# A nanobody against a DUF177 domain

A glycine lay in the middle of this site, a gap in the side chains of a β-strand, between a glutamine and a glutamate. The target was a DUF177 domain-containing protein from Eubacteriales, possibly just one domain of it. Every structure and every shift in binding described here came from computational prediction, and none from observation.

The target: MKVELADILSCENREMSEQVEIELLSFDSKLGQFPIVRKAPFVMKFTNEENRRLFIQGETEITIAIPCDRCLEQVERAFSVVIEKEIPLEKGSPEADTDEVDYMTGTSLDVDQLIFGEILVSWPMKVLCREDCRGICKRCGASLNLRECQCQKAEPDPRMAAIQDIFNKFKEV

The starting nanobody: EVQLVESGGGLVQAGGSLRLSCVASGIDISRRSMAWYRQPPGNERDWVATIFFDATGYADSVKGRFTVSRDNAKNTLYLQMNSLEPEDTATYYCWDYRRSIWGQGTLVTVSS

Co-folded model of the target and the binder:
Amino acid sequence: MKVELADILSCENREMSEQVEIELLSFDSKLGQFPIVRKAPFVMKFTNEENRRLFIQGETEITIAIPCDRCLEQVERAFSVVIEKEIPLEKGSPEADTDEVDYMTGTSLDVDQLIFGEILVSWPMKVLCREDCRGICKRCGASLNLRECQCQKAEPDPRMAAIQDIFNKFKEV
Amino acid sequence: EVQLVESGGGLVQAGGSLRLSCVASGIDISRRSMAWYRQPPGNERDWVATIFFDATGYADSVKGRFTVSRDNAKNTLYLQMNSLEPEDTATYYCWDYRRSIWGQGTLVTVSS
């Protein structure tokens, strides 16, 4: 969704509010495509402070389905998005002032691009279905969170057996 | 501890009015986005209205009939529902975007 800000950018000390929608269906990144499973319209507030700064405010939540890093089970991860952006109005025209801001094209604000940037910055380094997730067994594919795997245990370390033998010989003397 | 407690639901005839309340504790609702959602019987929860500072937004189905407001001194969110229709029958929930928590809900039944 695009929000036209030409009027607010031309009126000193004016406030504007807009009900907006997130039109993204998925978060598409280098790591993959992650479905957006919950989102809702929300309200944004825009304030032109003395023709010196445009304040952009909003709060929303978006839920994205992300596979667990250990067991690959889908985790619905909620992202609390708090928008507090400021655009300095120092260059003498709105188009020049917004040129370096990636969610603006001219005087138009792209809500999807703004939300995408906020999620990207807050993307978790690790996603687990539970903090102590044990993953899956490489041999049988069983979830180690639900049951113990009965696949073959690691063989004894032969170095520990040799060390014990040396100890036993030393004590007999 | 954060709690949201909805009240004010009940049975009302079509065309009637009802005001829902949501008392918040453990959070200050005056400086954050708060919302009303509703879950009709057998359906998913639908967004109804949002308030952010003094700005409000509404779903198309309720625009002009419902008004969201808050009393910051009482830390209470309100939903004034006018011209109620049978399709408004649902359990109504208040929602805090930052904590992602729901209240227990209050049932509104609109009879024809």

Both chains are numbered sequentially, without an antibody numbering scheme. Each round changed the running best, initially the starting nanobody, and was compared with it.

## 1. Y97F and S100N

We began in CDR3, where Tyr97 lay against the target's Thr60 and Glu61, and Ser100 hydrogen-bonded to Glu61. Predicted binding was weaker with the changes. Phe97 shifted toward Glu59 and Asn100 only grazed Glu61, so losing the serine's bond may have been costly.

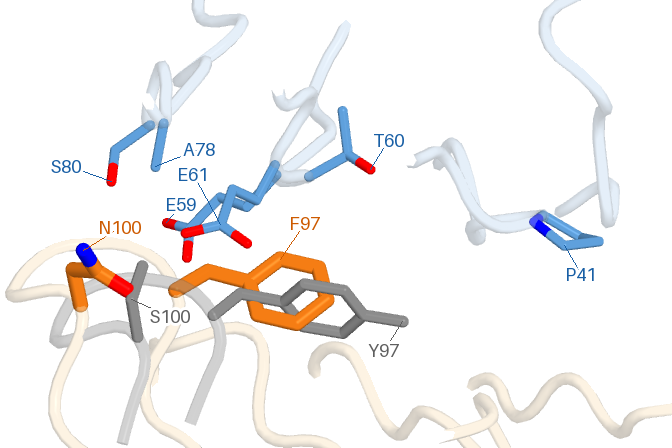
Y97F and S100N near Glu59, Thr60 and Glu61, with old side chains gray, new ones orange and target residues blue. Here and below, any dashes link polar atoms that lie close in one sampled model; a bond that most other predictions lack is treated as absent in the text.

## 2. R32H and G57A

Arg32, in CDR1, brushed the target's Glu59, while Gly57, in CDR2, skimmed Gln19 and Val43. This variant was expected to be a weaker binder. His32 stayed peripheral and Ala57 pressed on Gln19, perhaps where there was little room.

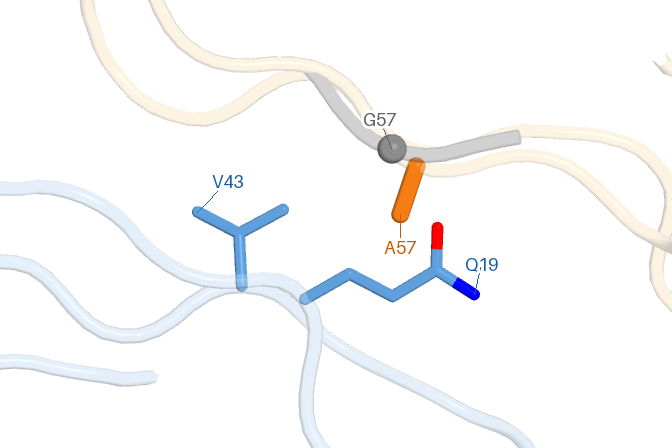
G57A beside the target's Gln19 and Val43.

## 3. R32I and T50S

Arg32 hardly reached the target's Glu59, but Thr50, in CDR2, rested on Val43. Predicted binding weakened. Ile32 remained marginal, Ser50 nearly lost Val43, and the binder's Phe52 slipped off Glu59. Threonine's methyl group probably suited the nonpolar valine.

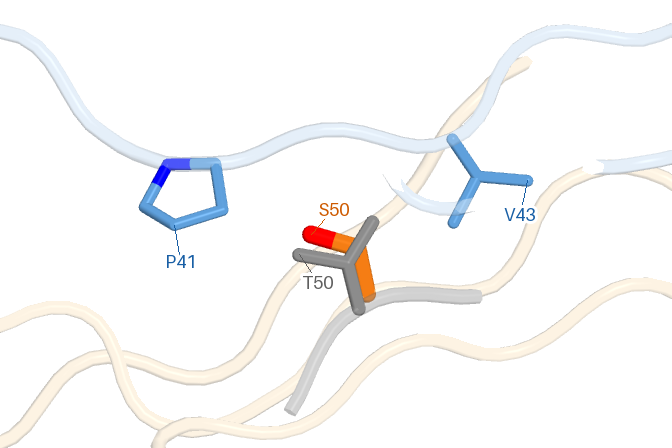
T50S with the target's Pro41 and Val43.

## 4. S33G and Y97L

Ser33, in CDR1, held the target's Glu59 by packing and a backbone hydrogen bond, and Tyr97 covered Thr60 and Glu61. Predicted binding was essentially unchanged, and the running best stayed. Gly33 kept the bond, which needed no side chain. Leu97 moved onto Glu59, and the backbones of binder residues 97 and 98 bonded to Ser80, possibly offsetting lost packing.

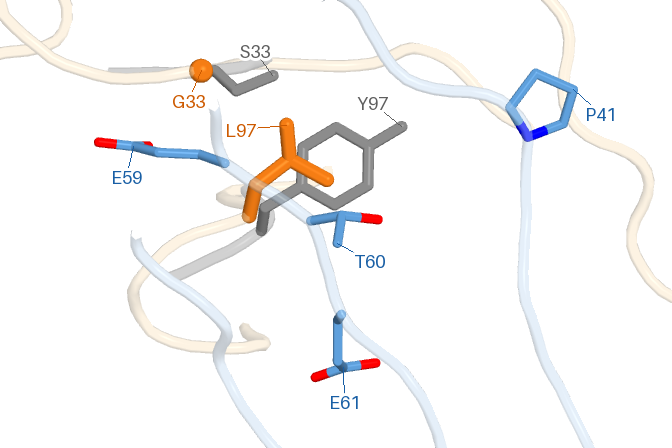
Y97L and S33G near the target's Glu59, Thr60 and Glu61.

## 5. R31Y and F52T

Arg31, in CDR1, only skirted the target's Glu59, whereas Phe52, in CDR2, spread across Val43, Gln57, Gly58 and Glu59. Predicted binding was much weaker, and the nanobody could not be reliably placed. A flat ring can nestle over a strand glycine, and threonine was probably too small to replace it.

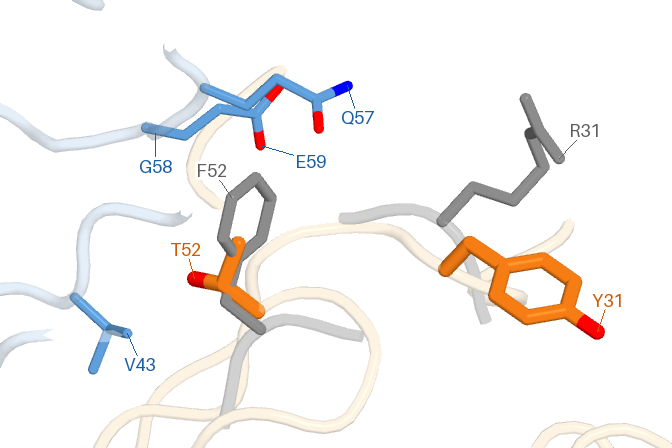
F52T and R31Y with the target's Val43, Gln57, Gly58 and Glu59.

## 6. R31N and Y97F

Arg31 sat at the fringe of the target's Glu59, and Tyr97 against Thr60 and Glu61. The result was expected to be a stronger binder and became the running best. Asn31 stayed at the fringe, while Phe97 added Glu59 to the tyrosine's contacts. Broader packing may have helped, although Y97F had fared differently alongside S100N.

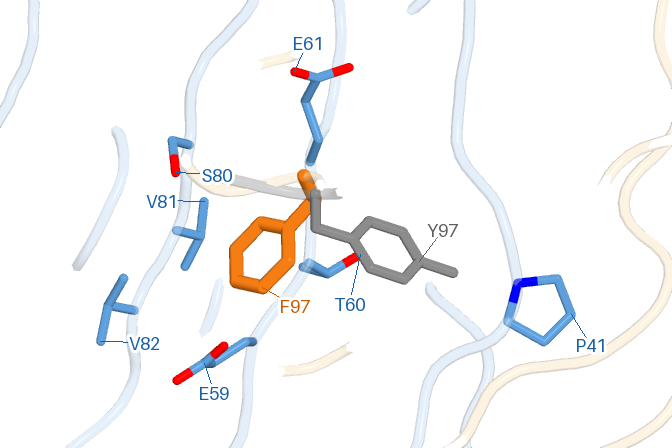
Y97F beside the target's Glu59, Thr60 and Glu61.

## 7. F52Y and F97A

Phe52 now reached the target's Lys45 as well as Val43, Gln57, Gly58 and Glu59, and Phe97 spanned Glu59 to Glu61. Predicted binding grew stronger, and both changes were carried forward. Tyr52 covered the same patch, Ala97 touched only Glu59, and the binder's Thr50 gained packing on Val43. A ring at 97 seemed dispensable, but the contacts did not clearly explain the gain.

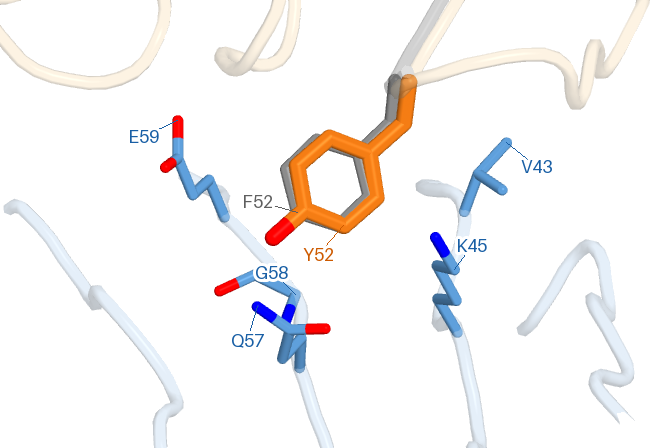
F52Y over the target's Val43, Lys45, Gln57, Gly58 and Glu59.

## 8. Y52N and A97R

Tyr52 covered the patch around the target's Gly58, and Ala97 touched Glu59. We got a design expected to be a far weaker binder, with no dependable docking position. Losing the ring was a likely cause, though a bulky arginine may also have interfered.

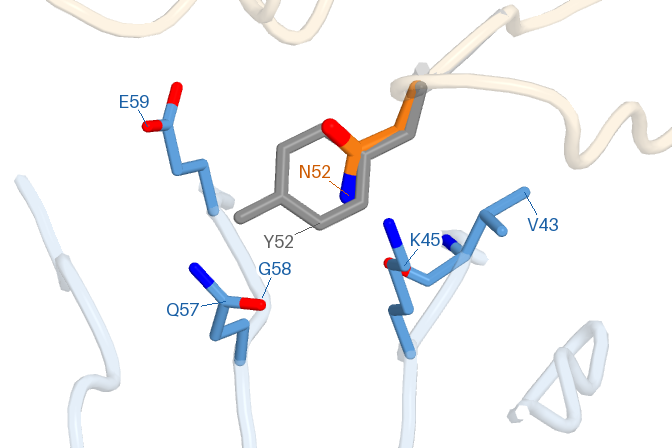
Y52N, laid onto the earlier design's pose, with the target's Val43, Lys45, Gln57, Gly58 and Glu59.

## 9. F53W and G57S

In CDR2, Phe53 leaned on the target's Lys45, and Gly57 lightly touched Gln19 and Val43. Predicted binding became much weaker. Trp53 kept Lys45 and Ser57 hydrogen-bonded to Gln19, but the binder's Tyr58 lost its backbone bond to Gln19, and Thr50 left Val43. The serine may have pushed this stretch away.

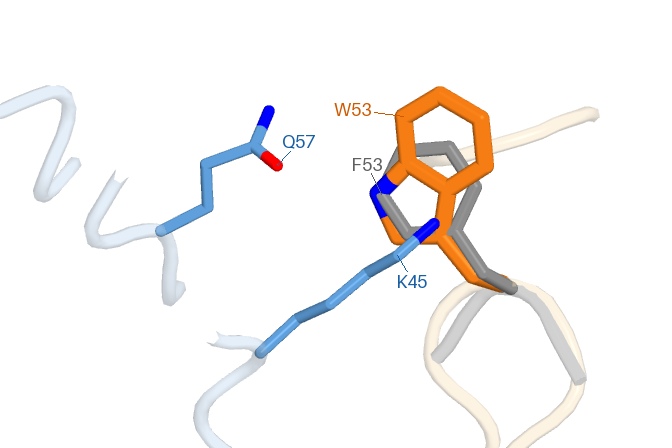
F53W beside the target's Lys45 and Gln57.

## 10. S33Q and S100N

Ser33 and Ser100 hydrogen-bonded to the target's Glu59 and Glu61, respectively. A weaker binder was predicted. Yet Gln33 reached Phe42 and bonded to the backbones of Val43 and Glu59, while Asn100 kept the Glu61 bond. Burying larger polar groups may have cost more than these contacts repaid.

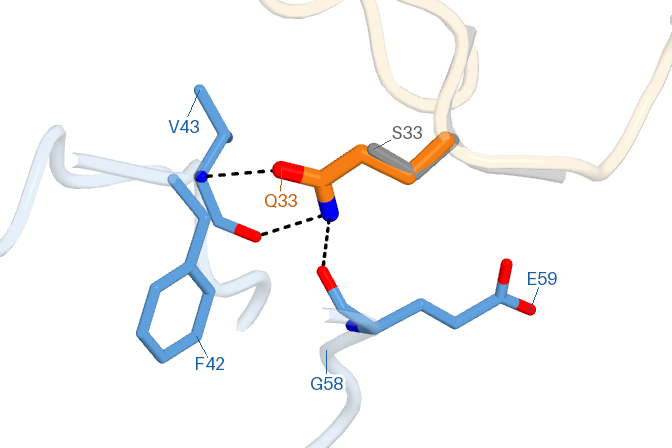
S33Q among the target's Phe42, Val43, Gly58 and Glu59.

## 11. Y58N and S100K

The binder's Tyr58, in CDR2, bonded through its backbone to the target's Gln19, and Ser100 bonded to Glu61. Predicted binding came out weaker. Asn58 preserved the backbone bond. Lys100 lay along Glu61 and Ser80 and bonded to Ala78's backbone, but formed no salt bridge, so its charge apparently made a poor substitute for serine's hydroxyl.

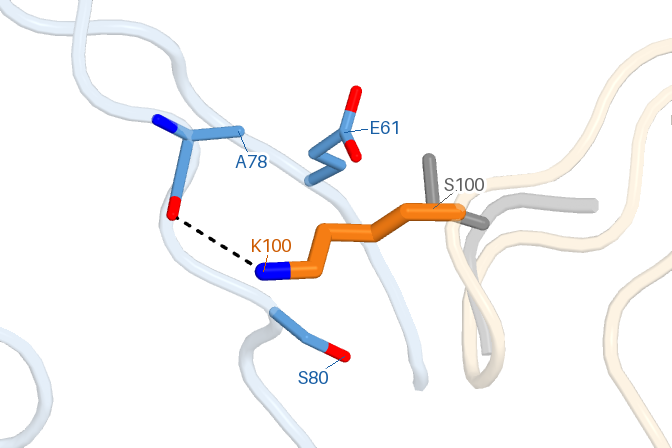
S100K with the target's Glu61, Ala78 and Ser80.

## 12. Y52D and S100G

Tyr52 lay over the target's Gly58 and its neighbors, and Ser100 engaged Glu61. Here predicted binding was far weaker, and no trustworthy complex emerged. Aspartate plausibly left the patch uncovered while bringing negative charge near Glu59, and glycine offered no hydroxyl for Glu61.

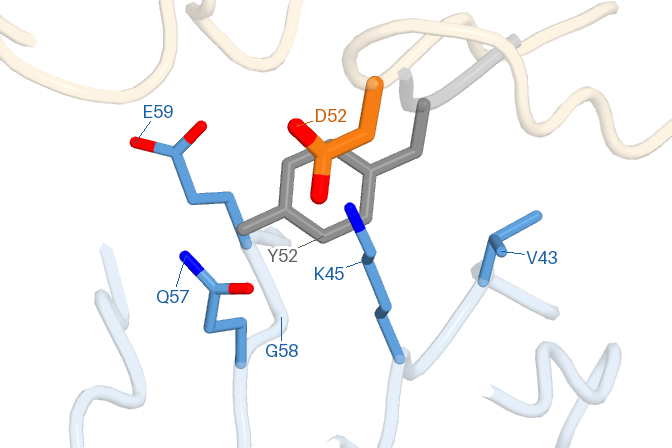
Y52D with the target's Val43, Lys45, Gln57, Gly58 and Glu59.

## 13. Y58W and S100A

Tyr58's backbone held the target's Gln19, and Ser100 held Glu61. This design was expected to be a weaker binder. Trp58 retained the backbone bond, but Ala100 scarcely met Glu61. The missing hydroxyl may have outweighed several new contacts elsewhere.

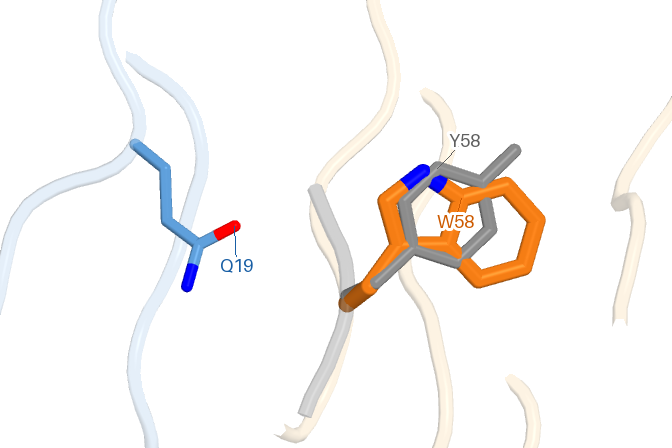
Y58W beside the target's Gln19.

## 14. S33E and G57S

Ser33 sat against the target's Glu59, and Gly57 just reached Gln19 and Val43. Predicted binding was much weaker. Glu33 bonded to the target's backbone but placed an acid beside Glu59. With Ser57 against Gln19, the binder again lost its Tyr58 bond and Thr50 packing, which strengthened the suspicion of crowding.

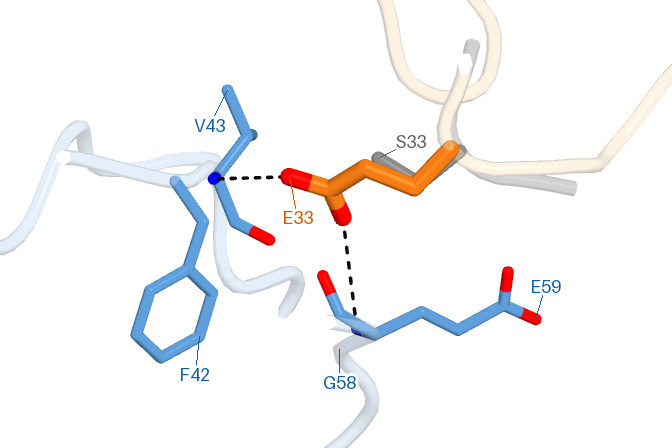
S33E among the target's Phe42, Val43, Gly58 and Glu59.

## 15. R32K and Y52L

Arg32 glanced off the target's Glu59, while Tyr52 stretched from Val43 and Lys45 across Gln57, Gly58 and Glu59. The pair gave a much weaker predicted binder. Lys32 found no lasting contact, Leu52 kept only Val43 and Lys45, and the hydrogen bonds from the binder's Ser33, Arg98 and Ser100 vanished. Hydrophobicity without a flat ring seemed insufficient.

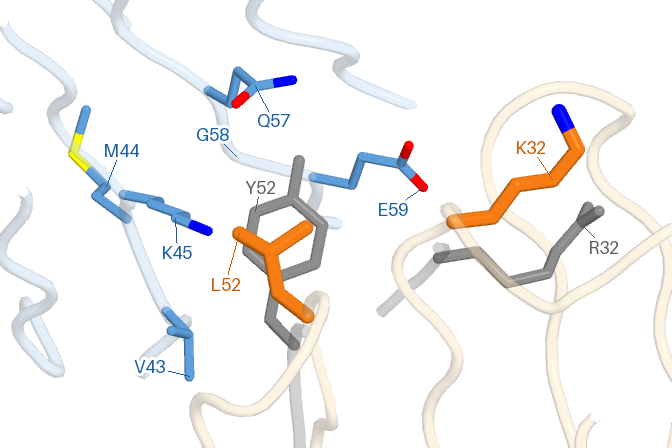
Y52L and R32K with the target's Val43, Lys45, Gln57, Gly58 and Glu59.

## 16. T56I and R98W

Thr56, in CDR2, grazed the target's Val43. Arg98, in CDR3, formed a salt bridge with Glu59 and a backbone bond to Ser80. Predicted binding turned far weaker, leaving no credible binding arrangement. Tryptophan could not pair with the glutamate's charge, which was the likelier problem.

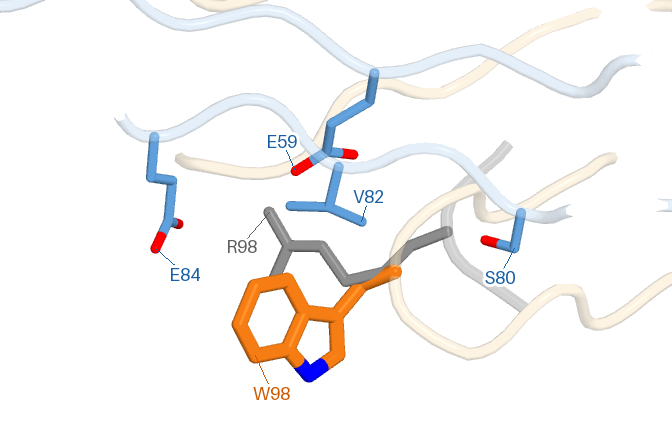
R98W near the target's Glu59, Ser80, Val82 and Glu84.

## 17. N31F and Y52F

Asn31 was at the edge of the target's Glu59, and Tyr52 covered the Gly58 patch. Predicted binding held about level, so the running best remained. Phe31 made no stable contact, and Phe52 reproduced the tyrosine's footprint, suggesting that the ring mattered more than its hydroxyl.

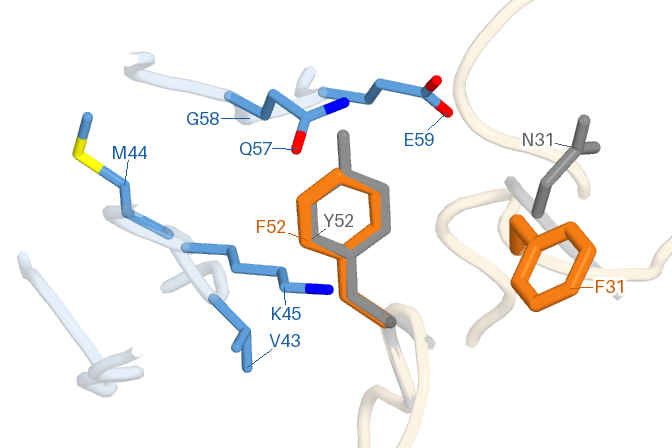
Y52F and N31F with the target's Val43, Lys45, Gln57, Gly58 and Glu59.

## What this target wants

The best design came from round 7 and differed from the start by R31N, F52Y and Y97A. It was expected to be a far stronger binder than the starting nanobody, with a confidently modelled interface.

Its sequence: EVQLVESGGGLVQAGGSLRLSCVASGIDISNRSMAWYRQPPGNERDWVATIYFDATGYADSVKGRFTVSRDNAKNTLYLQMNSLEPEDTATYYCWDARRSIWGQGTLVTVSS

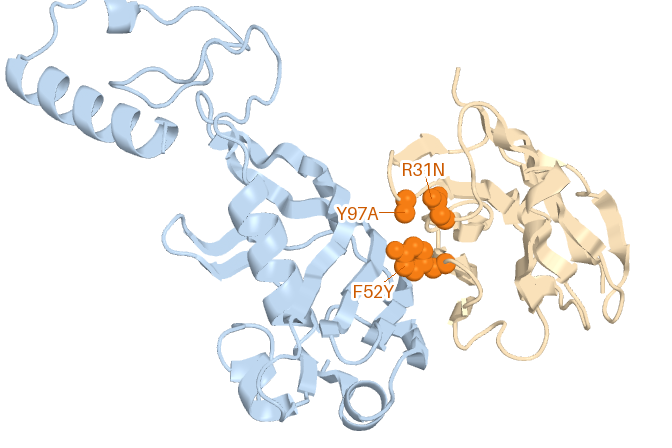
The whole final complex, with the target pale blue, the binder pale orange and side chains that differ from the start as orange spheres.

Because changes came in pairs, lessons about single positions remain inferences. Above all, the predictions favor tyrosine or phenylalanine at binder position 52, lying over the target's Gly58. They also favor Arg98 paired with the target's Glu59, Ser100 bonded to Glu61, and Thr50 against Val43. Binder position 33 seems best kept small and position 57 a glycine, leaving room for backbone bonds from Ser33 to Glu59 and from Tyr58 to Gln19.

Alanine sufficed at binder position 97, and position 31 stayed peripheral. The binder's Trp47, on the target's Ala40 and Pro41, and Trp95, on Glu61, were never varied, while Phe53 supplied packing on Lys45.

The predictions argue against losing the ring at 52 or the charge at 98, enlarging 33 or 57, and placing acids near the target's Glu59. Extra contacts alone were no guarantee of stronger predicted binding.